Nanobody mutations at a strand-and-loop surface of acetoacetate decarboxylase

This site on acetoacetate decarboxylase from Actinomycetota poses a mixed chemical problem: a binder must accommodate acidic side chains, nonpolar patches and exposed backbone groups lying close together. The binder here is a 116-residue nanobody. All structures and changes in binding come from computation, not experiment.

Target sequence: MNRYAALTRDPETADLGPDGPKMWSLNLVAHYETDADLVAAVLPRPLEPTDPVVRVNLARVDMPNMTVPLQAGTFSVACRHGDVHGYYDLLMLMSTEGAVTGGRETFGEPKKIGAVSLERTGEGVGAEIVGVMQRAGVDIVEIRGPVAEVLDPGPVSERFAFYYKFLLDPAGDGFDHDPTFVRVRRTQENRRAERVDATIVLRDSAVDPVADLPVRRVIDAVFTESHQTQIGTIVGTVPGEWVWPFRHQRYDGLMARLAPVATGSR

Starting nanobody: QVQLQESGGGLVQAGGSLRLSCVASGRDFRVNLMVWFRQAPGKERKFVAAIKDDGTKYAESVKGRFTISRDNAKNTVHLQMNSLKPEDTAVYYCHSFYKIIAEFYWGKGTQVTVSS

A model of the two together, with the target as the first chain:
């Protein structure tokens, strides 16, 4: 048997619907207000700023055909393309290589290997929820607080995200091709939902500088148990010069060069 | 947390009228856009009408027959459906947009059946 040999049948034929596979997850999602000029500064064209809002999701995801749940985290800013409002992810942490490579290559997601924990102590009102995004020895995002209210699961929701899919030129001369601009539609149907009176703590990191987008006001935080779907659409291509100045968001080596020196010159 | 409550569906003869309502509540957010979609059996969901702060839009198939309106104080949207045809038979879904968190929500739908 040679499992590297060419496939004689497609192993991906089971359980696929028009929106792709459904994923069961536990999520802690928080929205917070930050500074409008900071949000505007991180968005490549053609994305435009909307409300100065950051969305953080900390999740444990059961993927089909996986033996271990995926730890997943996202750190995103609100934006729009034309009339479509959604989020641009500055950082996504995934606990597995498969999630990172799959997301980068399929959607242009800015995925990195990291740890995401989501823990509950107790049930119902007063239960403590703690979620943490950790990478390179730093708990870069921590969201914690008691459940304040058990909510009706609510209606099916949709959320859009925007990504730039690209590869670097092997001779070191920019992108090999102009980036593909991708829009992803995600749907969510909750089994349970709980409002959390959360605090959000951001800690600086040379490679994941989430603290550069400060928490001015926590808008909400909700713990959910839900089924989710996602489907991507190619919107088009964009000129490489629109995206190139933001490429450091994806690459630790480039981002680290921007870290403050010991003299605090930034 | 968002709540969507649709009402006003039912059975009506061709040429008749119905008025659908959708109430959005459950958060401190103001709903920025409300949309009606419909889905006939075996078909995809299709746009019917939309309302936001600066205007309304209608699908070509319903212009002149349907009117969308909004009570901003109550986060309620109405769809007045006149001169109903058997082709209007569908489940009608309320779809809302909450701008502050950039999320869209779907109601569970209300059945409209137009008999010939």
């Amino acid at each position: 048997m040679n499992r590297y040999a060419a496939l004689t049948r497609d192993p991906e034929t089971a359980d696929l619907g028009p929106d792709g596979p459904k994923m069961w997850s536990l999520n802690l999602v928080a929205h917070y207000e930050t500074d409008a000029d900071l949000v505007a500064a991180v968005l490549p064209r053609p994305l435009e700023p909307t409300d100065p809002v950051v969305r953080v999701n900390l999740a444990r995801v059961d993927m089909p055909n996986m033996t271990v749940p995926l730890q997943a985290g996202t750190f995103s800013v609100a934006c729009r393309h034309g009339d479509v409002h959604g989020y641009y992810d500055l950082l996504m942490l995934m606990s597995t290589e498969g999630a990172v490579t799959g997301g980068r290559e399929t959607f242009g997601e800015p995925k990195k290997i990291g740890a995401v924990s989501l823990e509950r102590t107790g049930e119902g009102v007063g239960a403590e929820i703690v979620g943490v995004m950790q990478r390179a020895g730093v708990d870069i995002v921590e969201i914690r607080g008691p459940v304040a209210e058990v909510l009706d699961p609510g209606p099916v929701s949709e959320r859009f995200a925007f990504y730039y899919k690209f590869l670097l030129d092997p001779a070191g001369d920019g992108f090999d091709h102009d980036p593909t601009f991708v829009r992803v539609r995600r749907t969510q149907e909750n089994r349970r939902a709980e409002r959390v009176d959360a605090t959000i703590v951001l800690r600086d990191s040379a490679v994941d500088p989430v603290a550069d987008l400060p928490v001015r006001r926590v808008i909400d935080a909700v713990f959910t148990e839900s089924h989710q779907t996602q489907i991507g659409t190619i919107v088009g291509t964009v000129p490489g010069e629109w995206v190139w100045p933001f490429r450091h968001q994806r690459y630790d080596g480039l981002m680290a060069r921007l870290a403050p020196v010991a003299t605090g010159s930034r | 947390q968002v709540q969507l409550q649709e009402s006003g569906g039912g059975l009506v003869q061709a040429g008749g009228s119905l008025r659908l309502s959708c109430v959005a509540s459950g958060r401190d957010f103001r709903v920025n856009l409300m949309v009606w979609f419909r889905q006939a059996p075996g078909k995809e969901r299709k746009f019917v009408a939309a309302i936001k702060d600066d205007g309304t839009k209608y699908a070509e198939s319903v212009k002149g027959r349907f009117t969308i309106s909004r009570d901003n104080a109550k986060n309620t949207v109405h769809l007045q459906m006149n001169s109903l045809k058997p082709e209007d038979t569908a489940v009608y879904y309320c779809h809302s947009f909450y701008k502050i968190i950039a999320e869209f929500y779907w109601g569970k739908g209300t059945q409209v059946t137009v008999s010939s």

Numbering is sequential along each chain, and residues belong to the nanobody unless marked as the target's. Initially, CDR3 lies against target H31 and H85 to Y87, while F104 and framework W106 pair with the backbone of target E158 and V156. R27 and K99 form salt bridges with target D220 and D51, respectively. Each step mutates the reference, the best design so far.

In step 1, F29Y+F97Y+I101V is predicted to be highly detrimental to binding. Originally, F29 in CDR1 touches target I219, while F97 and I101 in CDR3 meet target H85 and H31. The variant, with added hydroxyls and a shortened aliphatic side chain, cannot be placed reliably, so its contacts offer no explanation.

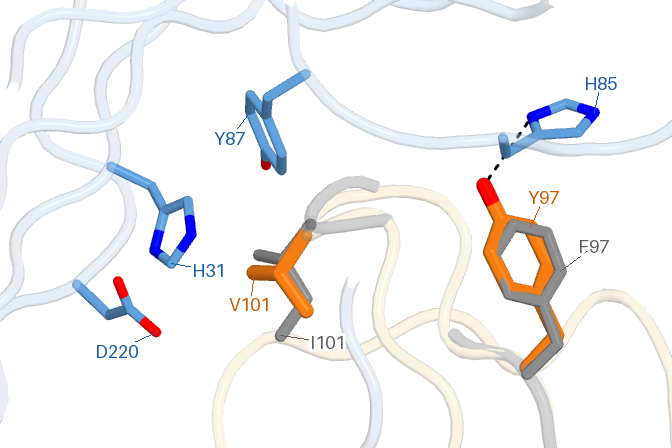
I101V and F97Y near target H31, H85, Y87 and D220, with old side chains gray, new ones orange and target residues blue. Only one of the repeated predictions is pictured each time, with dashes for its possible hydrogen bonds; the text goes by what most predictions agree on, which may be fewer bonds.

In step 2, V31P+F104L gives an interface predicted to bind better. Position 31 in CDR1 makes no lasting contact either way. L104 keeps the backbone pairing and the packing against target E158 and F160, and I100 gains contact with target I219. A smaller residue at 104 or a stiffer CDR1 may be responsible. This variant becomes the reference.

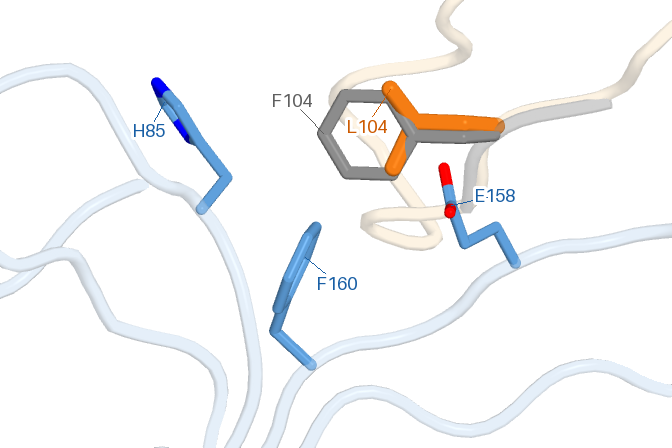
F104L beside target H85, E158 and F160.

In step 3, I100K is expected to leave the nanobody sticking about as tightly as before. Lysine retains this CDR3 position's contact with target I219 but brings a positive charge near target R217. Its methylene chain may substitute adequately for isoleucine. The reference is unchanged.

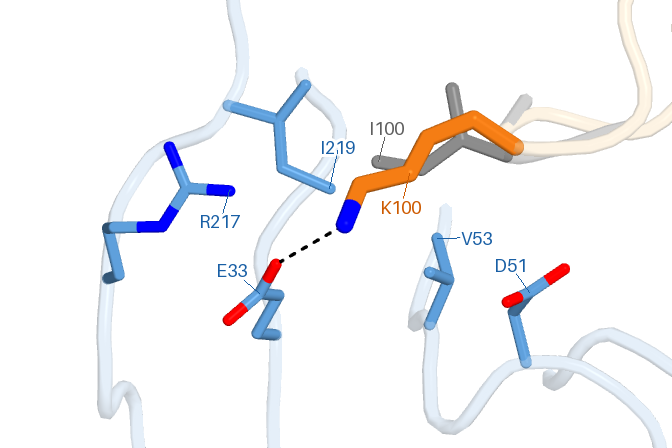
I100K among target D51, V53, R217 and I219.

Step 4 tests F97Y alone: predicted binding is far worse. Phenylalanine rests against target H85, whereas the tyrosine variant has no dependable binding geometry. The added hydroxyl may lack room or a hydrogen-bond partner. This mutation could by itself account for step 1, and F97 stays.

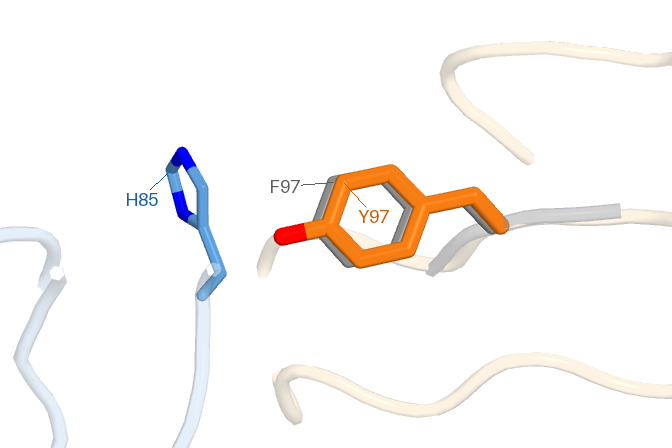
F97Y next to target H85.

In step 5, Y105M is predicted to be detrimental relative to the reference. Methionine still touches target P155 and S157 from the end of CDR3, but L4 loses target P155, and K99 and A102 lose target H85. The tyrosine ring, which is retained, may help seat neighboring residues.

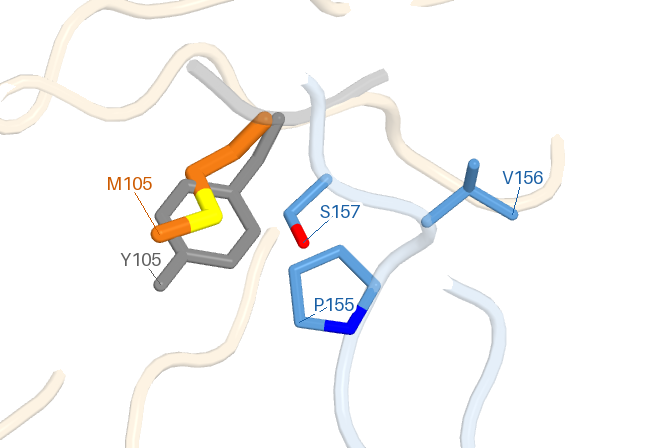
Y105M along target P155, V156 and S157.

In step 6, A102Y+L104F yields a modelled interface that binds far worse. A102 fits against target H85, G86 and Y87, and L104 against target E158 and F160. No trustworthy complex emerges for the variant, which is discarded. A rigid ring may crowd position 102, although the return to F104 could also contribute.

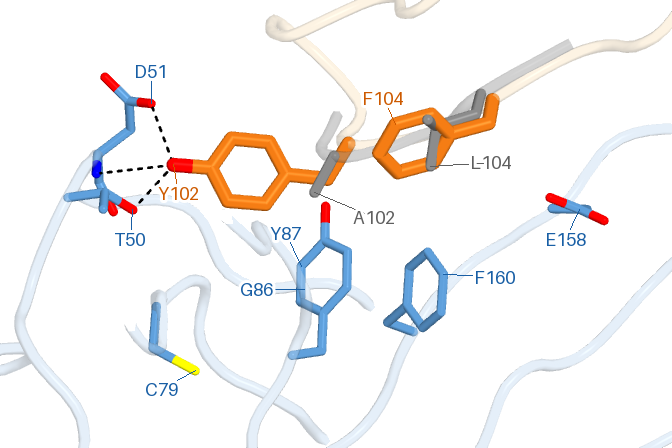
A102Y and L104F with target G86, Y87, E158 and F160.

In step 7, R27S+F97L+L104N is expected to make the nanobody stick less tightly. Serine in CDR1 loses the salt bridge to target D220, while L97 still meets target H85. N104 adds a hydrogen bond to the backbone of target E158 but leaves target F160. The lost charge pair is one plausible cost, and the reference stands.

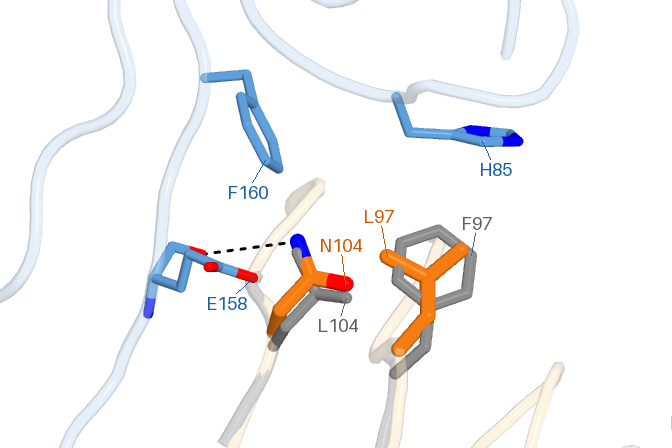
L104N and F97L near target H85, E158 and F160.

Step 8 tests L104S alone: predicted binding is better. Serine gives up packing against target E158 and F160, keeps the backbone pairing, and adds a hydrogen bond to target E158. A small hydroxyl-bearing side chain probably suits this acidic neighbor better than leucine does. S104 enters the reference.

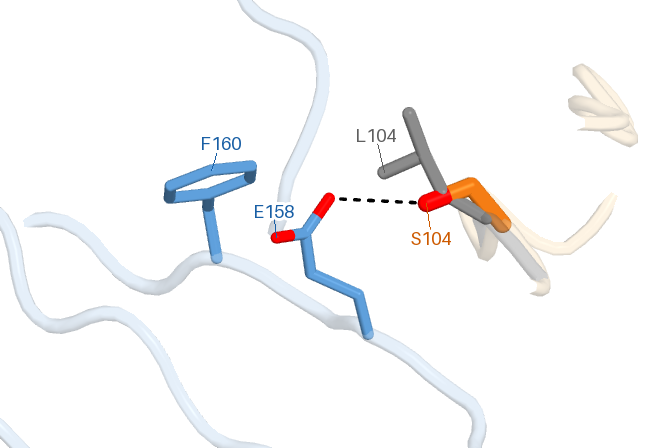
L104S beside target E158 and F160.

In step 9, F97L+S104N is predicted to be strongly detrimental. L97 maintains contact with target H85, and N104 exchanges serine's hydrogen bond to target E158 for one to that residue's backbone. Losing either the aromatic ring or the compact serine may matter, but step 7 also pairs L97 with N104 and cannot separate them. Neither is kept.

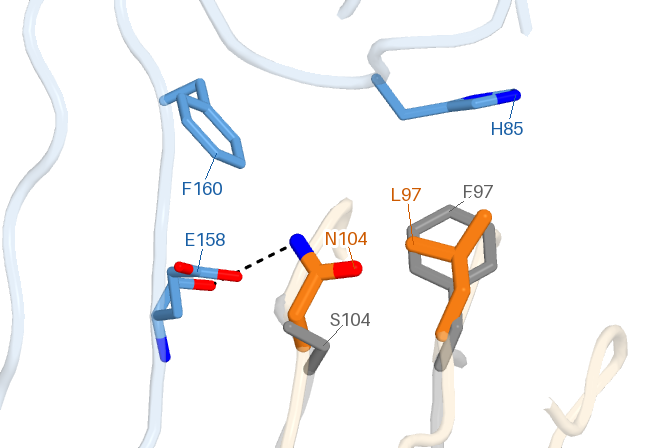
S104N and F97L with target H85, E158 and F160.

In step 10, R30S+N32P+I100L produces an interface computed to bind better. Positions 30 and 32 in CDR1 have no persistent target contact before or after. L100 reaches target D51 and V53 in addition to target I219, against which F29 now packs again. Leucine may fill this patch more fully, though CDR1 could contribute indirectly. All three mutations join the reference.

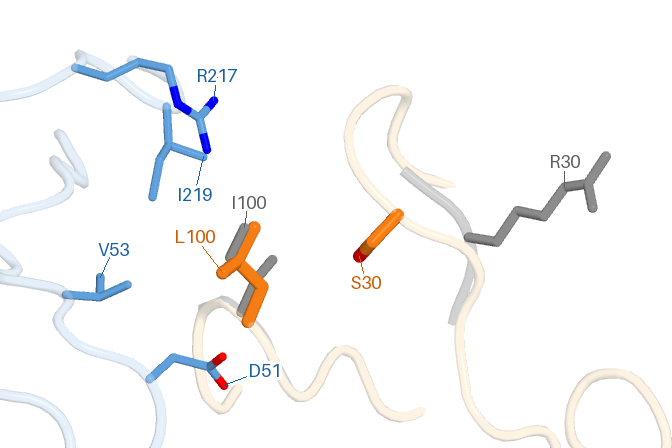
I100L and R30S with target D51, V53, R217 and I219.

In step 11, E103T+Y105L is expected to loosen binding greatly. Both CDR3 positions keep their partners, target S157 for 103 and target P155 and S157 for 105. Elsewhere, R27 loses target D220 and approaches the like-charged target R195, while F29 and K99 lose packing. As in step 5, removing the ring may shift the nanobody, but E103T could share responsibility. The reference holds.

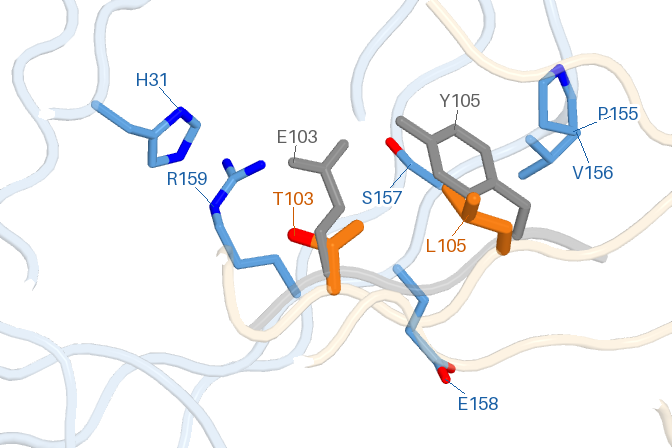
Y105L and E103T along target P155 to R159.

Step 12 tests K99R+E103S+S104Y: predicted binding is far worse. R99 preserves the salt bridge to target D51 but leaves target H85, and S103 leaves target S157, only grazing target E158. Y104 contacts target H85 and F160 at the expense of serine's hydrogen bond. The R27 salt bridge also disappears, suggesting that added CDR3 bulk displaces CDR1. The variant is dropped.

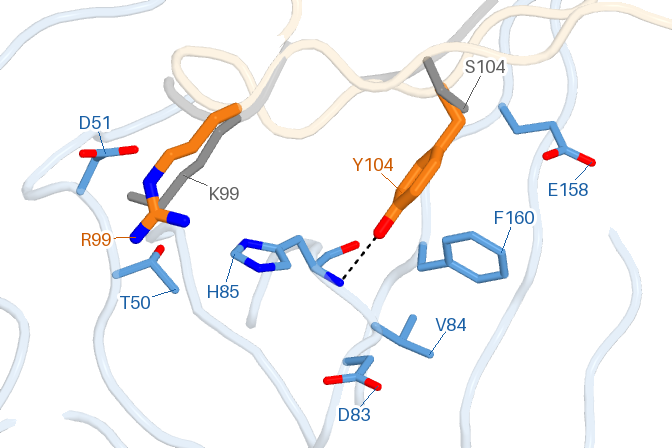
S104Y and K99R near target D51, H85, E158 and F160.

In step 13, I101V+A102Q is predicted to be detrimental to binding. V101 preserves the contact with target H31 and the backbone hydrogen bond to target Y87. Q102 keeps alanine's partners and adds hydrogen bonds to target T50, C79 and H85. These contacts do not explain the decline, though burying a polar amide can be costly. Neither mutation is adopted.

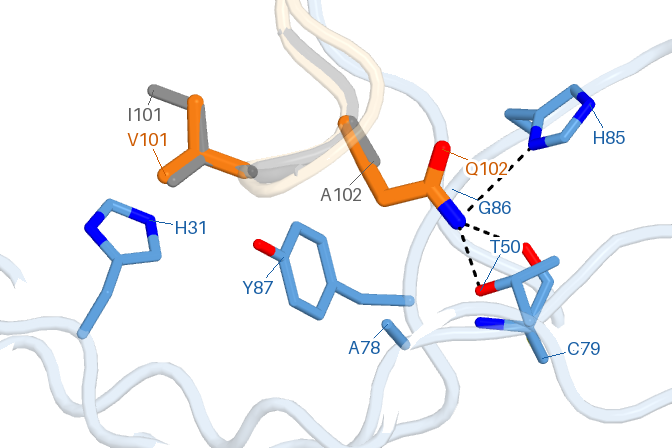
A102Q and I101V among target H31, T50, C79, H85 and Y87.

In step 14, R27I+K99N+I101F gives a modelled interface that binds much more weakly. I27 and N99 disengage, removing the salt bridges to target D220 and D51. F101 extends to target I219 and D220, but F97 loses target H85. The extra packing apparently cannot offset these losses, and the reference remains.

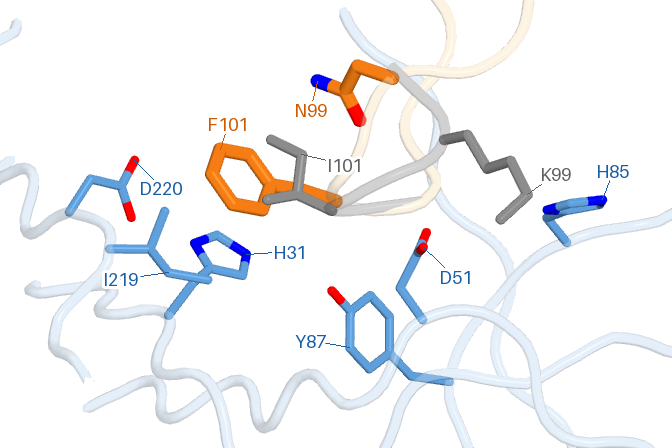
I101F and K99N with target H31, D51, H85, I219 and D220.

In step 15, R27L+L100F+I101N is expected to make the nanobody stick far less tightly. The mutations remove the charge facing target D220, enlarge the residue against target V53 and I219, and make the residue against target H31 polar. The variant's placement is too uncertain to identify a cause, and it is set aside.

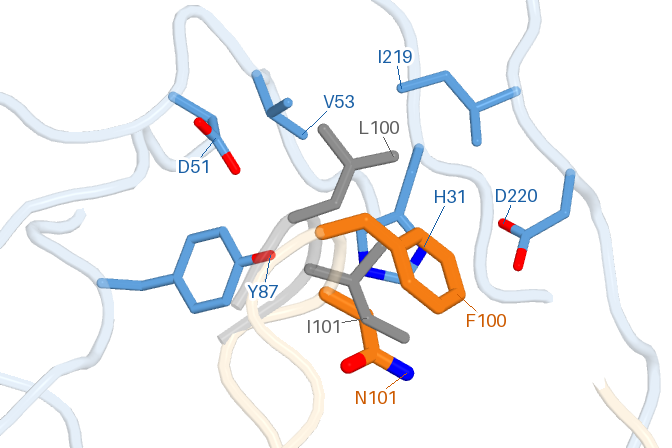
L100F and I101N near target H31, D51, V53 and I219.

The best design overall comes from step 10. It carries R30S+V31P+N32P+I100L+F104S relative to the starting nanobody and is predicted to bind far better, with a confidently modelled interface.

Final nanobody: QVQLQESGGGLVQAGGSLRLSCVASGRDFSPPLMVWFRQAPGKERKFVAAIKDDGTKYAESVKGRFTISRDNAKNTVHLQMNSLKPEDTAVYYCHSFYKLIAESYWGKGTQVTVSS

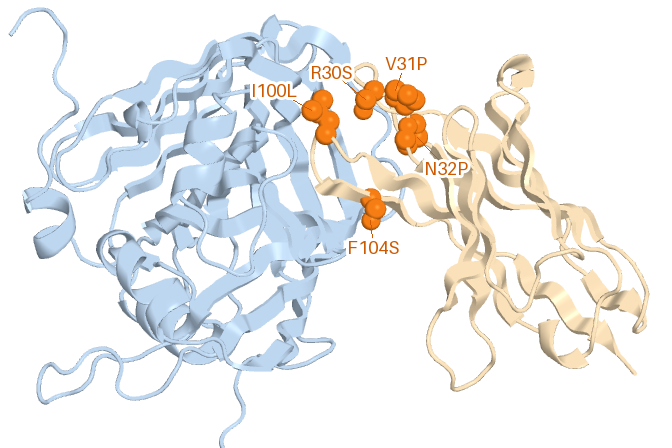
The whole final complex, with the target pale blue, the nanobody pale orange and mutated side chains as orange spheres.

Against this target, the predictions favor an interface carried mainly by residues 97 to 106. The clearest preferences are phenylalanine over tyrosine at 97 against target H85, small polar serine over leucine at 104 beside target E158, and tyrosine over methionine at 105 on target P155. Combined mutations more tentatively support aliphatic L100 and I101, small A102, positive R27 and K99 opposite target D220 and D51, and prolines at 31 and 32. The predictions favor preserving the backbone pairing at 104 and 106, and avoiding bulk at 102 or 104 and the loss of either salt bridge, even when a variant gains other contacts.